The target was a STAS domain-containing protein from a Gammaproteobacteria bacterium.

Target sequence: MRRAEVAEPEPTRLRAAGPGSYLLEGRLVFGTAARLLAEGEAAFAGERGVVVDLSGVTRADSAGLALLLEWSLTARSAGREIRYRNLPAEITALATLAEVRTLLE

Starting minibinder: SEEEEDLTEEEKEERRRAKKEFALFLAVLSGPRALASGSPESKKERKRAIKLILKENGISEEEYEKALEAALEAAQ

Modelled complex:
Amino acid sequence: MRRAEVAEPEPTRLRAAGPGSYLLEGRLVFGTAARLLAEGEAAFAGERGVVVDLSGVTRADSAGLALLLEWSLTARSAGREIRYRNLPAEITALATLAEVRTLLE
Amino acid sequence: SEEEEDLTEEEKEERRRAKKEFALFLAVLSGPRALASGSPESKKERKRAIKLILKENGISEEEYEKALEAALEAAQ
Repeated sequence: MRRAEVAEPEPTRLRAAGPGSYLLEGRLVFGTAARLLAEGEAAFAGERGVVVDLSGVTRADSAGLALLLEWSLTARSAGREIRYRNLPAEITALATLAEVRTLLE
Repeated sequence: SEEEEDLTEEEKEERRRAKKEFALFLAVLSGPRALASGSPESKKERKRAIKLILKENGISEEEYEKALEAALEAAQ
């Protein structure tokens, strides 16, 4: 038996990419969502506007969708704007199915 | 909408399941913050909101507690 699809583990993390700009990389799934939530809270603190680029996301599920919405809800409570770029098709499909697509806009 | 005749029972159920799963994970991500620092009133309001989310989406306390426990372990 062989694991032909195993490359280097993609690091799952949120990285600063410029003023108010972040790159979200890796897997947005149940096993990573709570950690990413905390990383975002620390990173976004004090920011007035945040753009998160998801072009580095390789997998996402419903926990990943919930992460993005929790970040958005927290930003609203703090008077902060948050925008998402390059939503993975998995996220778009899940948001449509759960009828929460507009909450990511 | 209930007026769309093209939705099968399977499609309606799939949407309901997706909404429930999303609601479950949203409540799971919010839960540790209800237990963290903050005023007693803020913690109380967050706990109420979580209970409402669970009720509105048919999520049992058992389902929520199992998911919360697993999420907390994954975060460590």

Nothing was measured in the lab: the structures and the effects of the mutations were all computed predictions.

K19R/E21R/F25Y/L26E was predicted to weaken binding. In the starting binder, K19 formed a salt bridge with target E99, E21 hydrogen-bonded to target S62, F25 lay against target F30, S62 and A63, and L26 rested on target E70. The mutant could not be placed reliably. A glutamate at position 26 may have been repelled by target E70, though any of the four changes could have contributed.

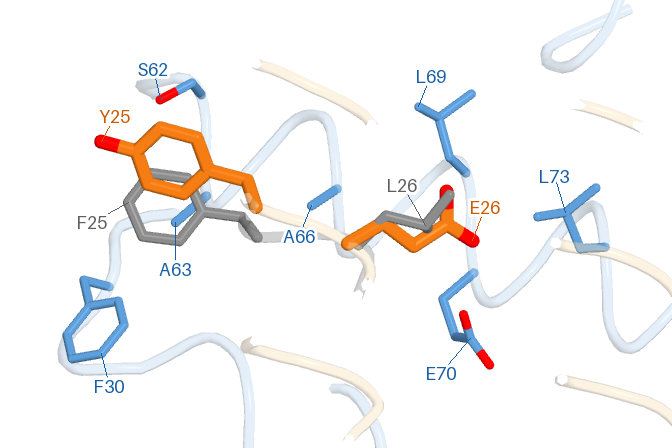
Binder F25Y and L26E near target F30, S62, A63 and E70, with old side chains gray, new ones orange and target residues blue. Only one of the repeated predictions is pictured each time, with dashes for its possible hydrogen bonds; the text goes by what most predictions agree on, which may be fewer bonds.

E21R/A70V, also made from the starting sequence, was computed to be unfavorable. It replaced the hydrogen-bond partner of target S62 with a longer, oppositely charged residue and enlarged an alanine that touched target F30. No dependable pose emerged to show which mattered, and the starting sequence remained the working design.

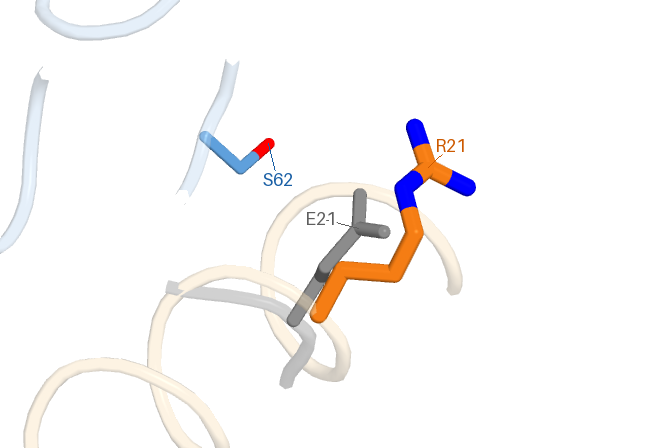
Binder E21R beside target S62.

With A36R/A49R, the modelled interaction got stronger. Neither alanine had made steady contact, whereas binder R36 just reached target E41 and binder R49 grazed target E70. Long, positive side chains plausibly complemented these acidic residues even without firm salt bridges. Both mutations were carried forward.

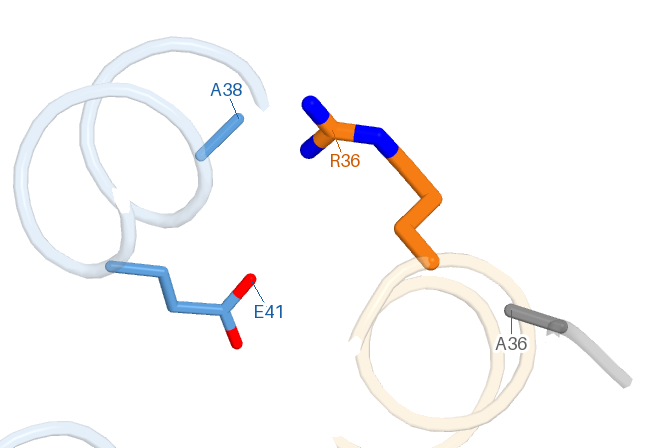
Binder A36R with target A38 and E41, the old binder superimposed on the new pose.

The modelled interface improved with A18I/F25N, which became the working design. Binder I18 leaned on target L97, as the alanine had, but offered more hydrophobic surface. Binder N25 gave up the phenylalanine's contact with target F30, stayed against target S62 and A63, and added a hydrogen bond to that serine. Elsewhere, binder L26 picked up target A66, while several contacts with target L97 to E99 lapsed, including the salt bridge from binder R15. Either mutation could have supplied the gain.

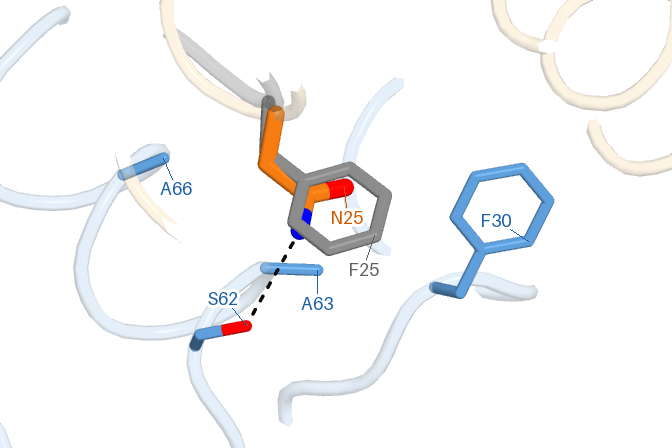
Binder F25N among target F30, S62, A63 and A66.

N25W/P40Y/R46K/A74N was expected to hurt. Binder W25 recovered the contact with target F30 but lost the hydrogen bond to target S62. Binder K46 lacked the arginine's faint contact with target E70, position 40 stayed off the interface, and N74 touched target F30 as well as G31. Packing also grew elsewhere, so extra contacts alone did not make a better prediction.

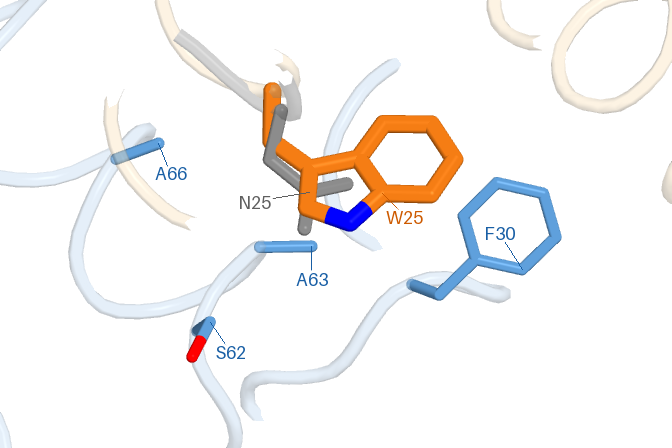
Binder N25W shown with target F30, S62, A63 and A66.

E45R/A70E left predicted binding essentially unchanged and was not kept. Binder position 45 had no stable contact either way, and glutamate at position 70 lay against target F30 as alanine had. The salt bridge that binder R36 had by then formed with target E41 disappeared, as did the contact of binder A74 with target G31, at no evident net cost.

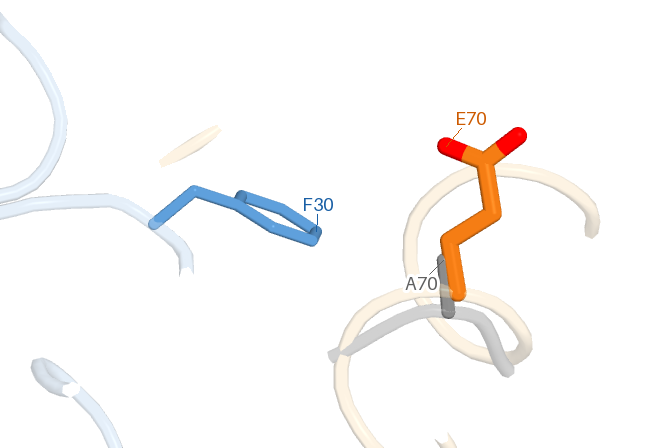
Binder A70E next to target F30.

The modelled interface deteriorated sharply with L29Y/A75D. Binder L29 had nestled among target A33, A34, L37, A66 and L67, while binder A75 only brushed target A34 and R35. The mutant had no trustworthy pose. A likely reading was that this nonpolar pocket fitted leucine closely and could not take a larger ring with a hydroxyl, although the aspartate may have shared the blame.

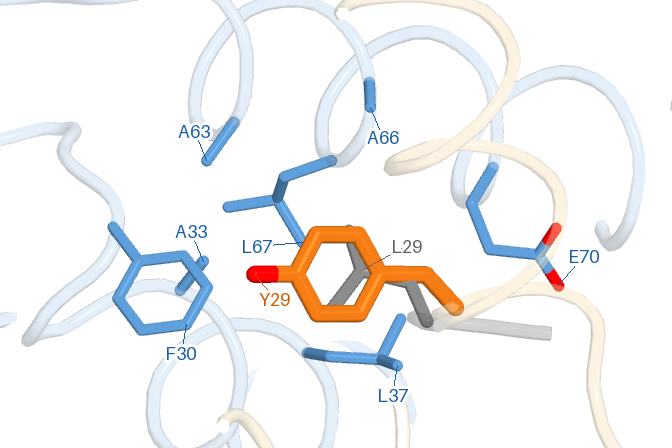
Binder L29Y amid target residues including A33, L37, A66 and L67.

L29V/R36M was predicted to weaken binding. Of the leucine's pocket contacts, the shorter valine retained only target A66, suggesting that it underfilled the site. Neutral M36 on the binder lost the salt bridge to target E41, and a new one between binder R49 and target E70 did not make up the difference.

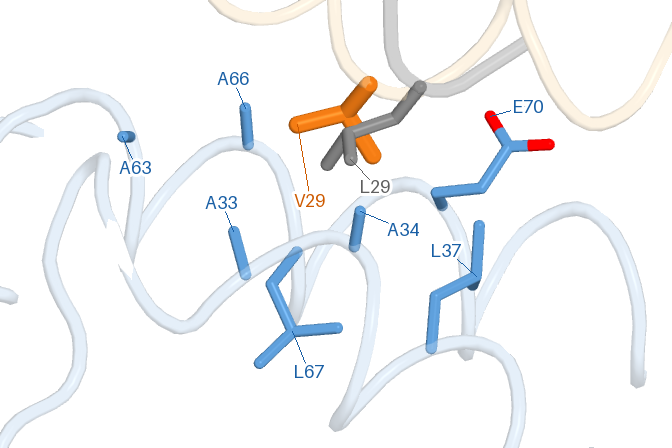
Binder L29V with target residues including A33, A34, L37, A66 and L67.

For S30H/A67Y, the modelled interaction got weaker. Binder H30 kept the serine's hydrogen bond to target E70 and also pressed against that residue. However, binder R33 lost its salt bridge to target E70 and its hydrogen bond to target T74, and binder R46 replaced R36 as the partner of target E41. The bulkier histidine may have disturbed this polar network. Binder Y67 also lost the alanine's marginal contact with target F30.

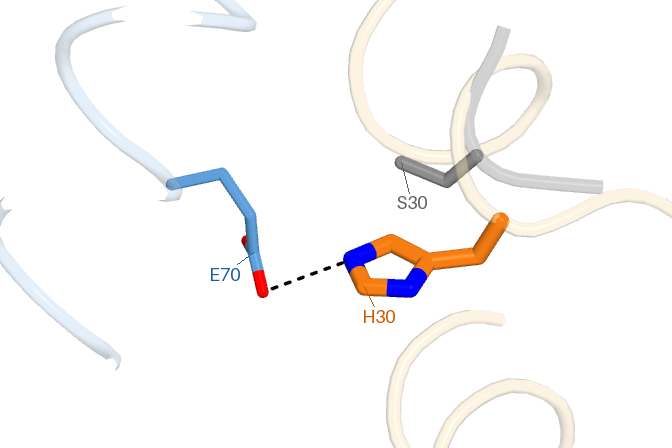
Binder S30H beside target E70, with the old binder overlaid on the new pose.

F22E/N25D was computed to be strongly unfavorable. Binder F22 had sat in a hydrophobic patch formed by target L65, A66, L69, A98 and V100, with binder N25 nearby on target S62 and A63. No reliable placement was found for the mutant. Burying a carboxylate is costly because it must shed its water, and this patch offered no positive charge in return, which probably contributed.

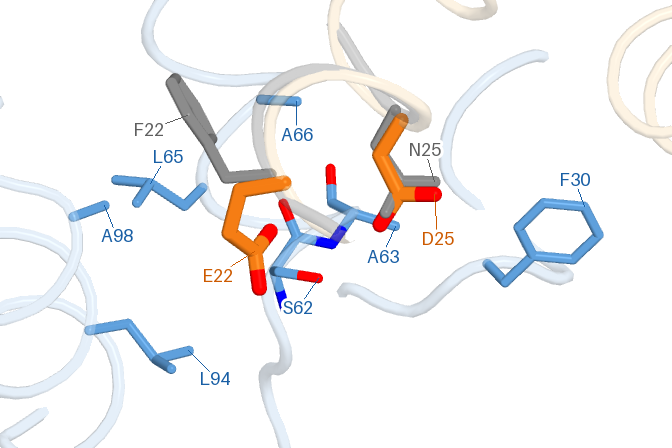
Binder F22E and N25D near target S62, A63, L65, A66 and A98, with the mutant superimposed on the earlier design's pose.

F22Y/L29G was expected to hurt badly. It altered both of the binder's main hydrophobic anchors, and the resulting pose was too uncertain to interpret. Glycine removed the side chain that had filled the pocket around target L37 and L67, and it also tends to destabilize helices. Tyrosine added a hydroxyl to the ring that had faced target L69 and V100, but its own effect could not be separated.

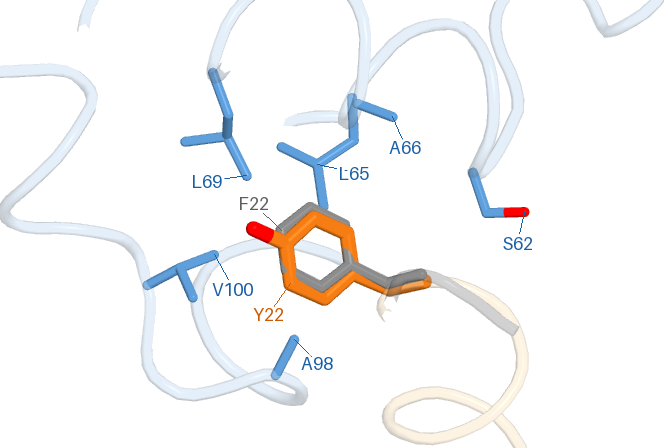
Binder F22Y among target L65, A66, L69, A98 and V100.

E4K/R33Y was computed to be roughly neutral, so the working design stayed as it was. Binder position 4 made no lasting contact in either form. Binder Y33 traded the arginine's polar links with target E70 and T74 for packing against target A34. Meanwhile, binder R49 paired with target E70, perhaps covering for the missing arginine.

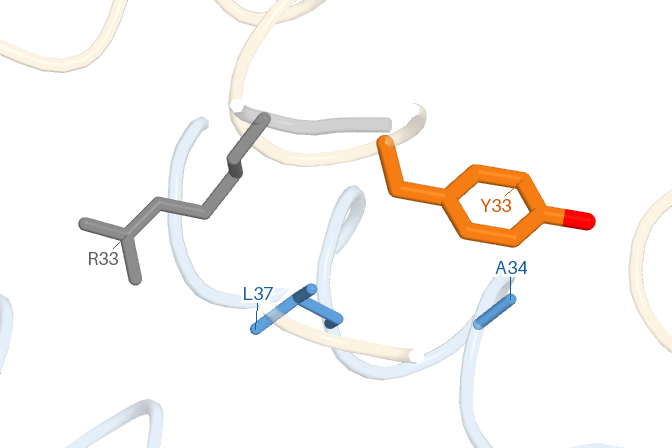
Binder R33Y with target A34 and L37, the old binder aligned to the new pose.

R15M/K19E made the modelled interaction weaker. Binder M15 still lay on target L97, as the arginine had, but reversing the charge at position 19 broke the salt bridge to target E99 and left only a glancing contact with target L97. Binder I18 also came away from that leucine. The pair removed two positive charges and added a negative one near an acidic target residue, a plausible mismatch.

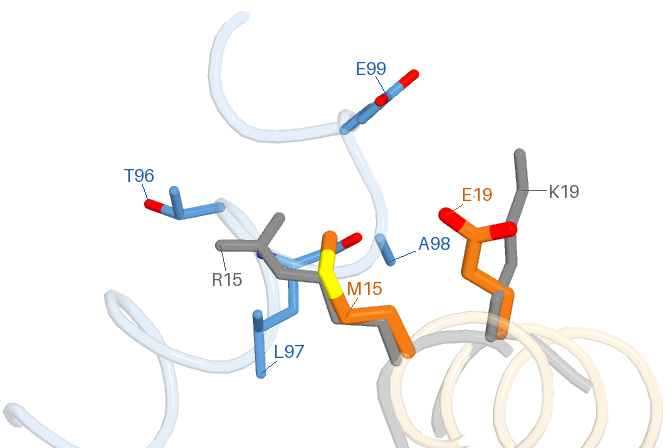
Binder K19E and R15M alongside target T96, L97, A98 and E99.

E4D/R15K/E21D/R46A was predicted to strengthen binding. Binder K15 preserved the contact with target L97 and added a salt bridge to target E99. The shorter D21 on the binder scarcely reached target S62, A46 gave up a weak contact with target E70, and D4 had no steady partner. The hydrogen bonds from binder N25 to target S62 and from binder S30 to target E70 vanished, so neither appeared essential. The new salt bridge was an attractive explanation, but it was not tested alone. All four mutations entered the working design.

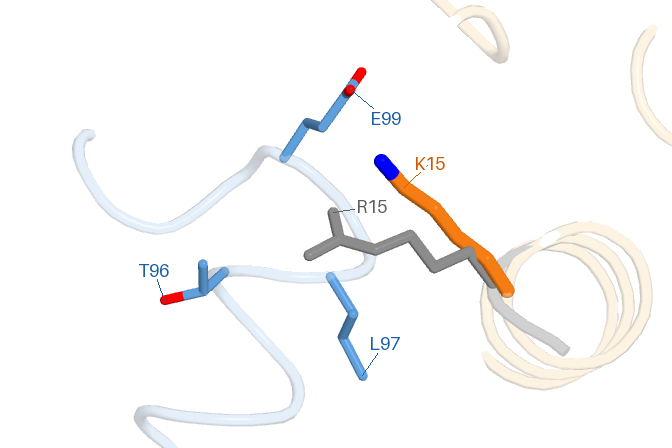
Binder R15K near target T96, L97 and E99.

With N25L/L26R, the modelled interaction became much weaker, and the binder shifted on the target. Binder position 25 moved from target S62 and A63 to target F30, A34, L37 and A66. Binder R26 formed a salt bridge with target E70 in place of the leucine's packing on target A66 and L69. New contacts arose near the binder's N-terminus, but its F22 lost target L65 and A98, and its I18 lost target L97. The added ion pair apparently could not offset the disrupted packing.

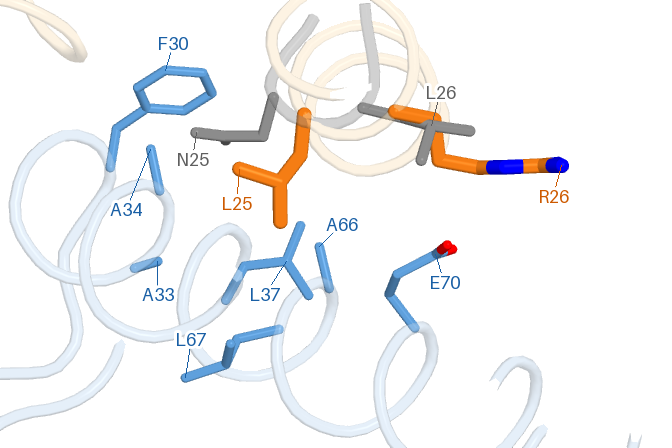
Binder N25L and L26R with target F30, A34, L37, A66 and E70, the old binder overlaid on the new pose.

F22Q/N25Y was predicted to weaken binding greatly. Binder Q22 still touched most of the phenylalanine's neighbors, missing only target V100, while binder Y25 added target F30 and binder L26 lost target A66. The contacts looked similar, but the chemistry differed: a polar amide was probably a poor substitute for an aromatic ring in a greasy patch. The tyrosine may have added to the penalty.

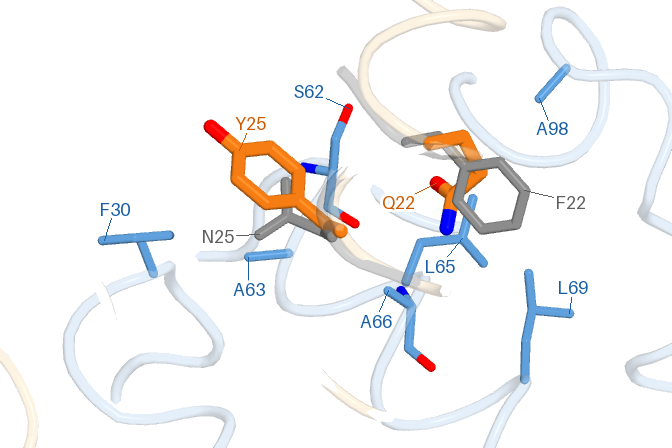
Binder F22Q and N25Y facing target F30, S62, A63, L65, A66, L69 and A98.

K20R/A74L was expected to help, and both mutations were kept. Binder position 20 had no regular contact before or after. On the binder's fourth helix, A74 had touched only target G31, whereas leucine also reached target F30. Covering more of that aromatic loop residue was a reasonable, if unproven, source of the gain.

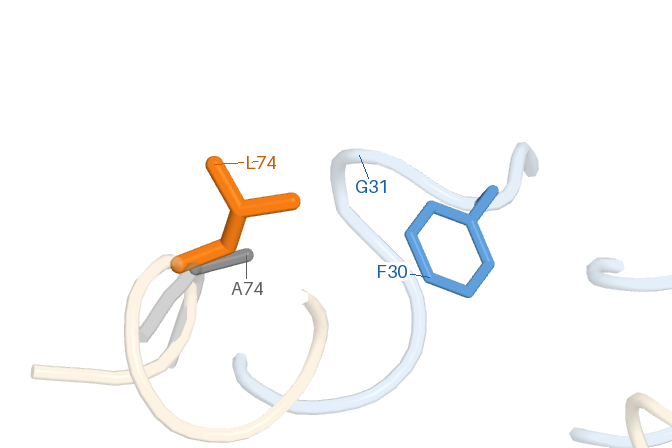
Binder A74L beside target F30 and G31.

The modelled interface improved greatly with P32A/E45R, which became the working design. Neither position contacted the target consistently before or after, so direct contacts did not explain the result. Elsewhere, binder R36 settled against target A38 and binder A75 against target R35. Proline interrupts helical hydrogen bonding, and replacing it may have let the main binding helix seat better. E45R had appeared earlier in a neutral mutant, but with another partner and background, so its share remained unknown.

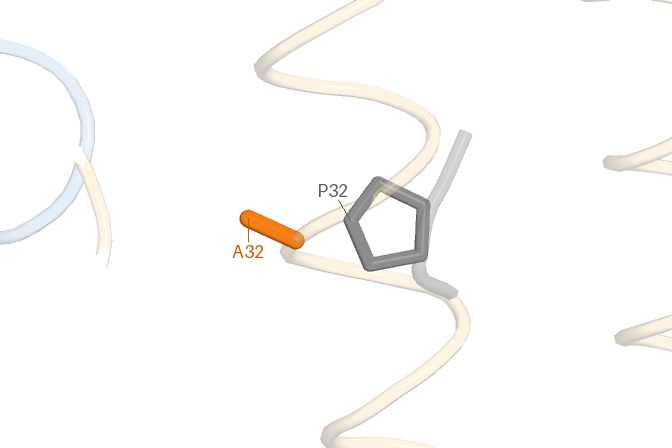
Binder P32A, with no target residue near enough to be drawn.

N25W/L74S was computed to be unfavorable. Tryptophan at binder position 25 added target F30 to the existing contacts with target S62 and A63. Binder S74 touched target G31 instead of F30, and binder A71 also lost target F30. The large ring may have competed with the fourth helix for that residue, or serine may simply have covered it less well than leucine.

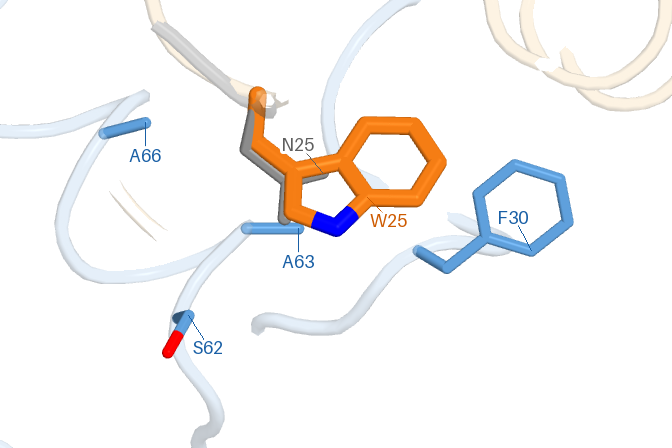
Binder N25W surrounded by target F30, S62, A63 and A66.

The best design overall was therefore the one produced by P32A/E45R. It carried E4D/R15K/A18I/K20R/E21D/F25N/P32A/A36R/E45R/R46A/A49R/A74L and was predicted, with a confident pose, to bind far better than the starting sequence.

Final sequence: SEEDEDLTEEEKEEKRRIKRDFALNLAVLSGARALRSGSPESKKRAKRRIKLILKENGISEEEYEKALEAALELAQ

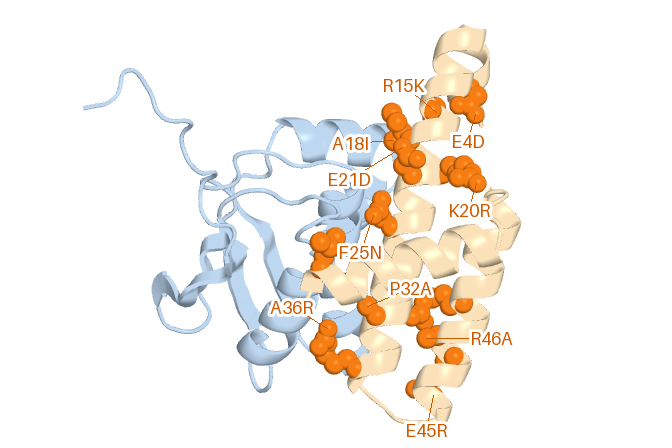
The whole final complex, with the target pale blue, the binder pale orange and side chains that differ from the start as orange spheres.

Overall, the predictions favored a binder helix with a hydrophobic center and positive flanks. Binder F22 occupied the patch of target L65, A66, L69, A98 and V100, and binder L29 filled the pocket of target A33, A34, L37, A66 and L67, with binder L26 between them. Every mutant that altered one of these three fared worse, although each carried other changes too. Further nonpolar cover came from binder I18 on target L94 and L97, and from binder A70, A71 and L74 around target F30. At binder position 25, a compact asparagine suited target S62 and A63.

On the flanks, the predictions favored binder K15 and K19 beside target E99, R33 and R36 facing target E70 and E41, and a small S30 hydrogen-bonding to target E70. Binder E3 and D4 remained close to the like-charged target E99, a possible leftover repulsion. The results argued against polar or charged replacements at binder positions 22 and 26, a larger or smaller residue at 29, an acid at 19 and, more tentatively, bulky side chains at 25 or a proline within the binding helix.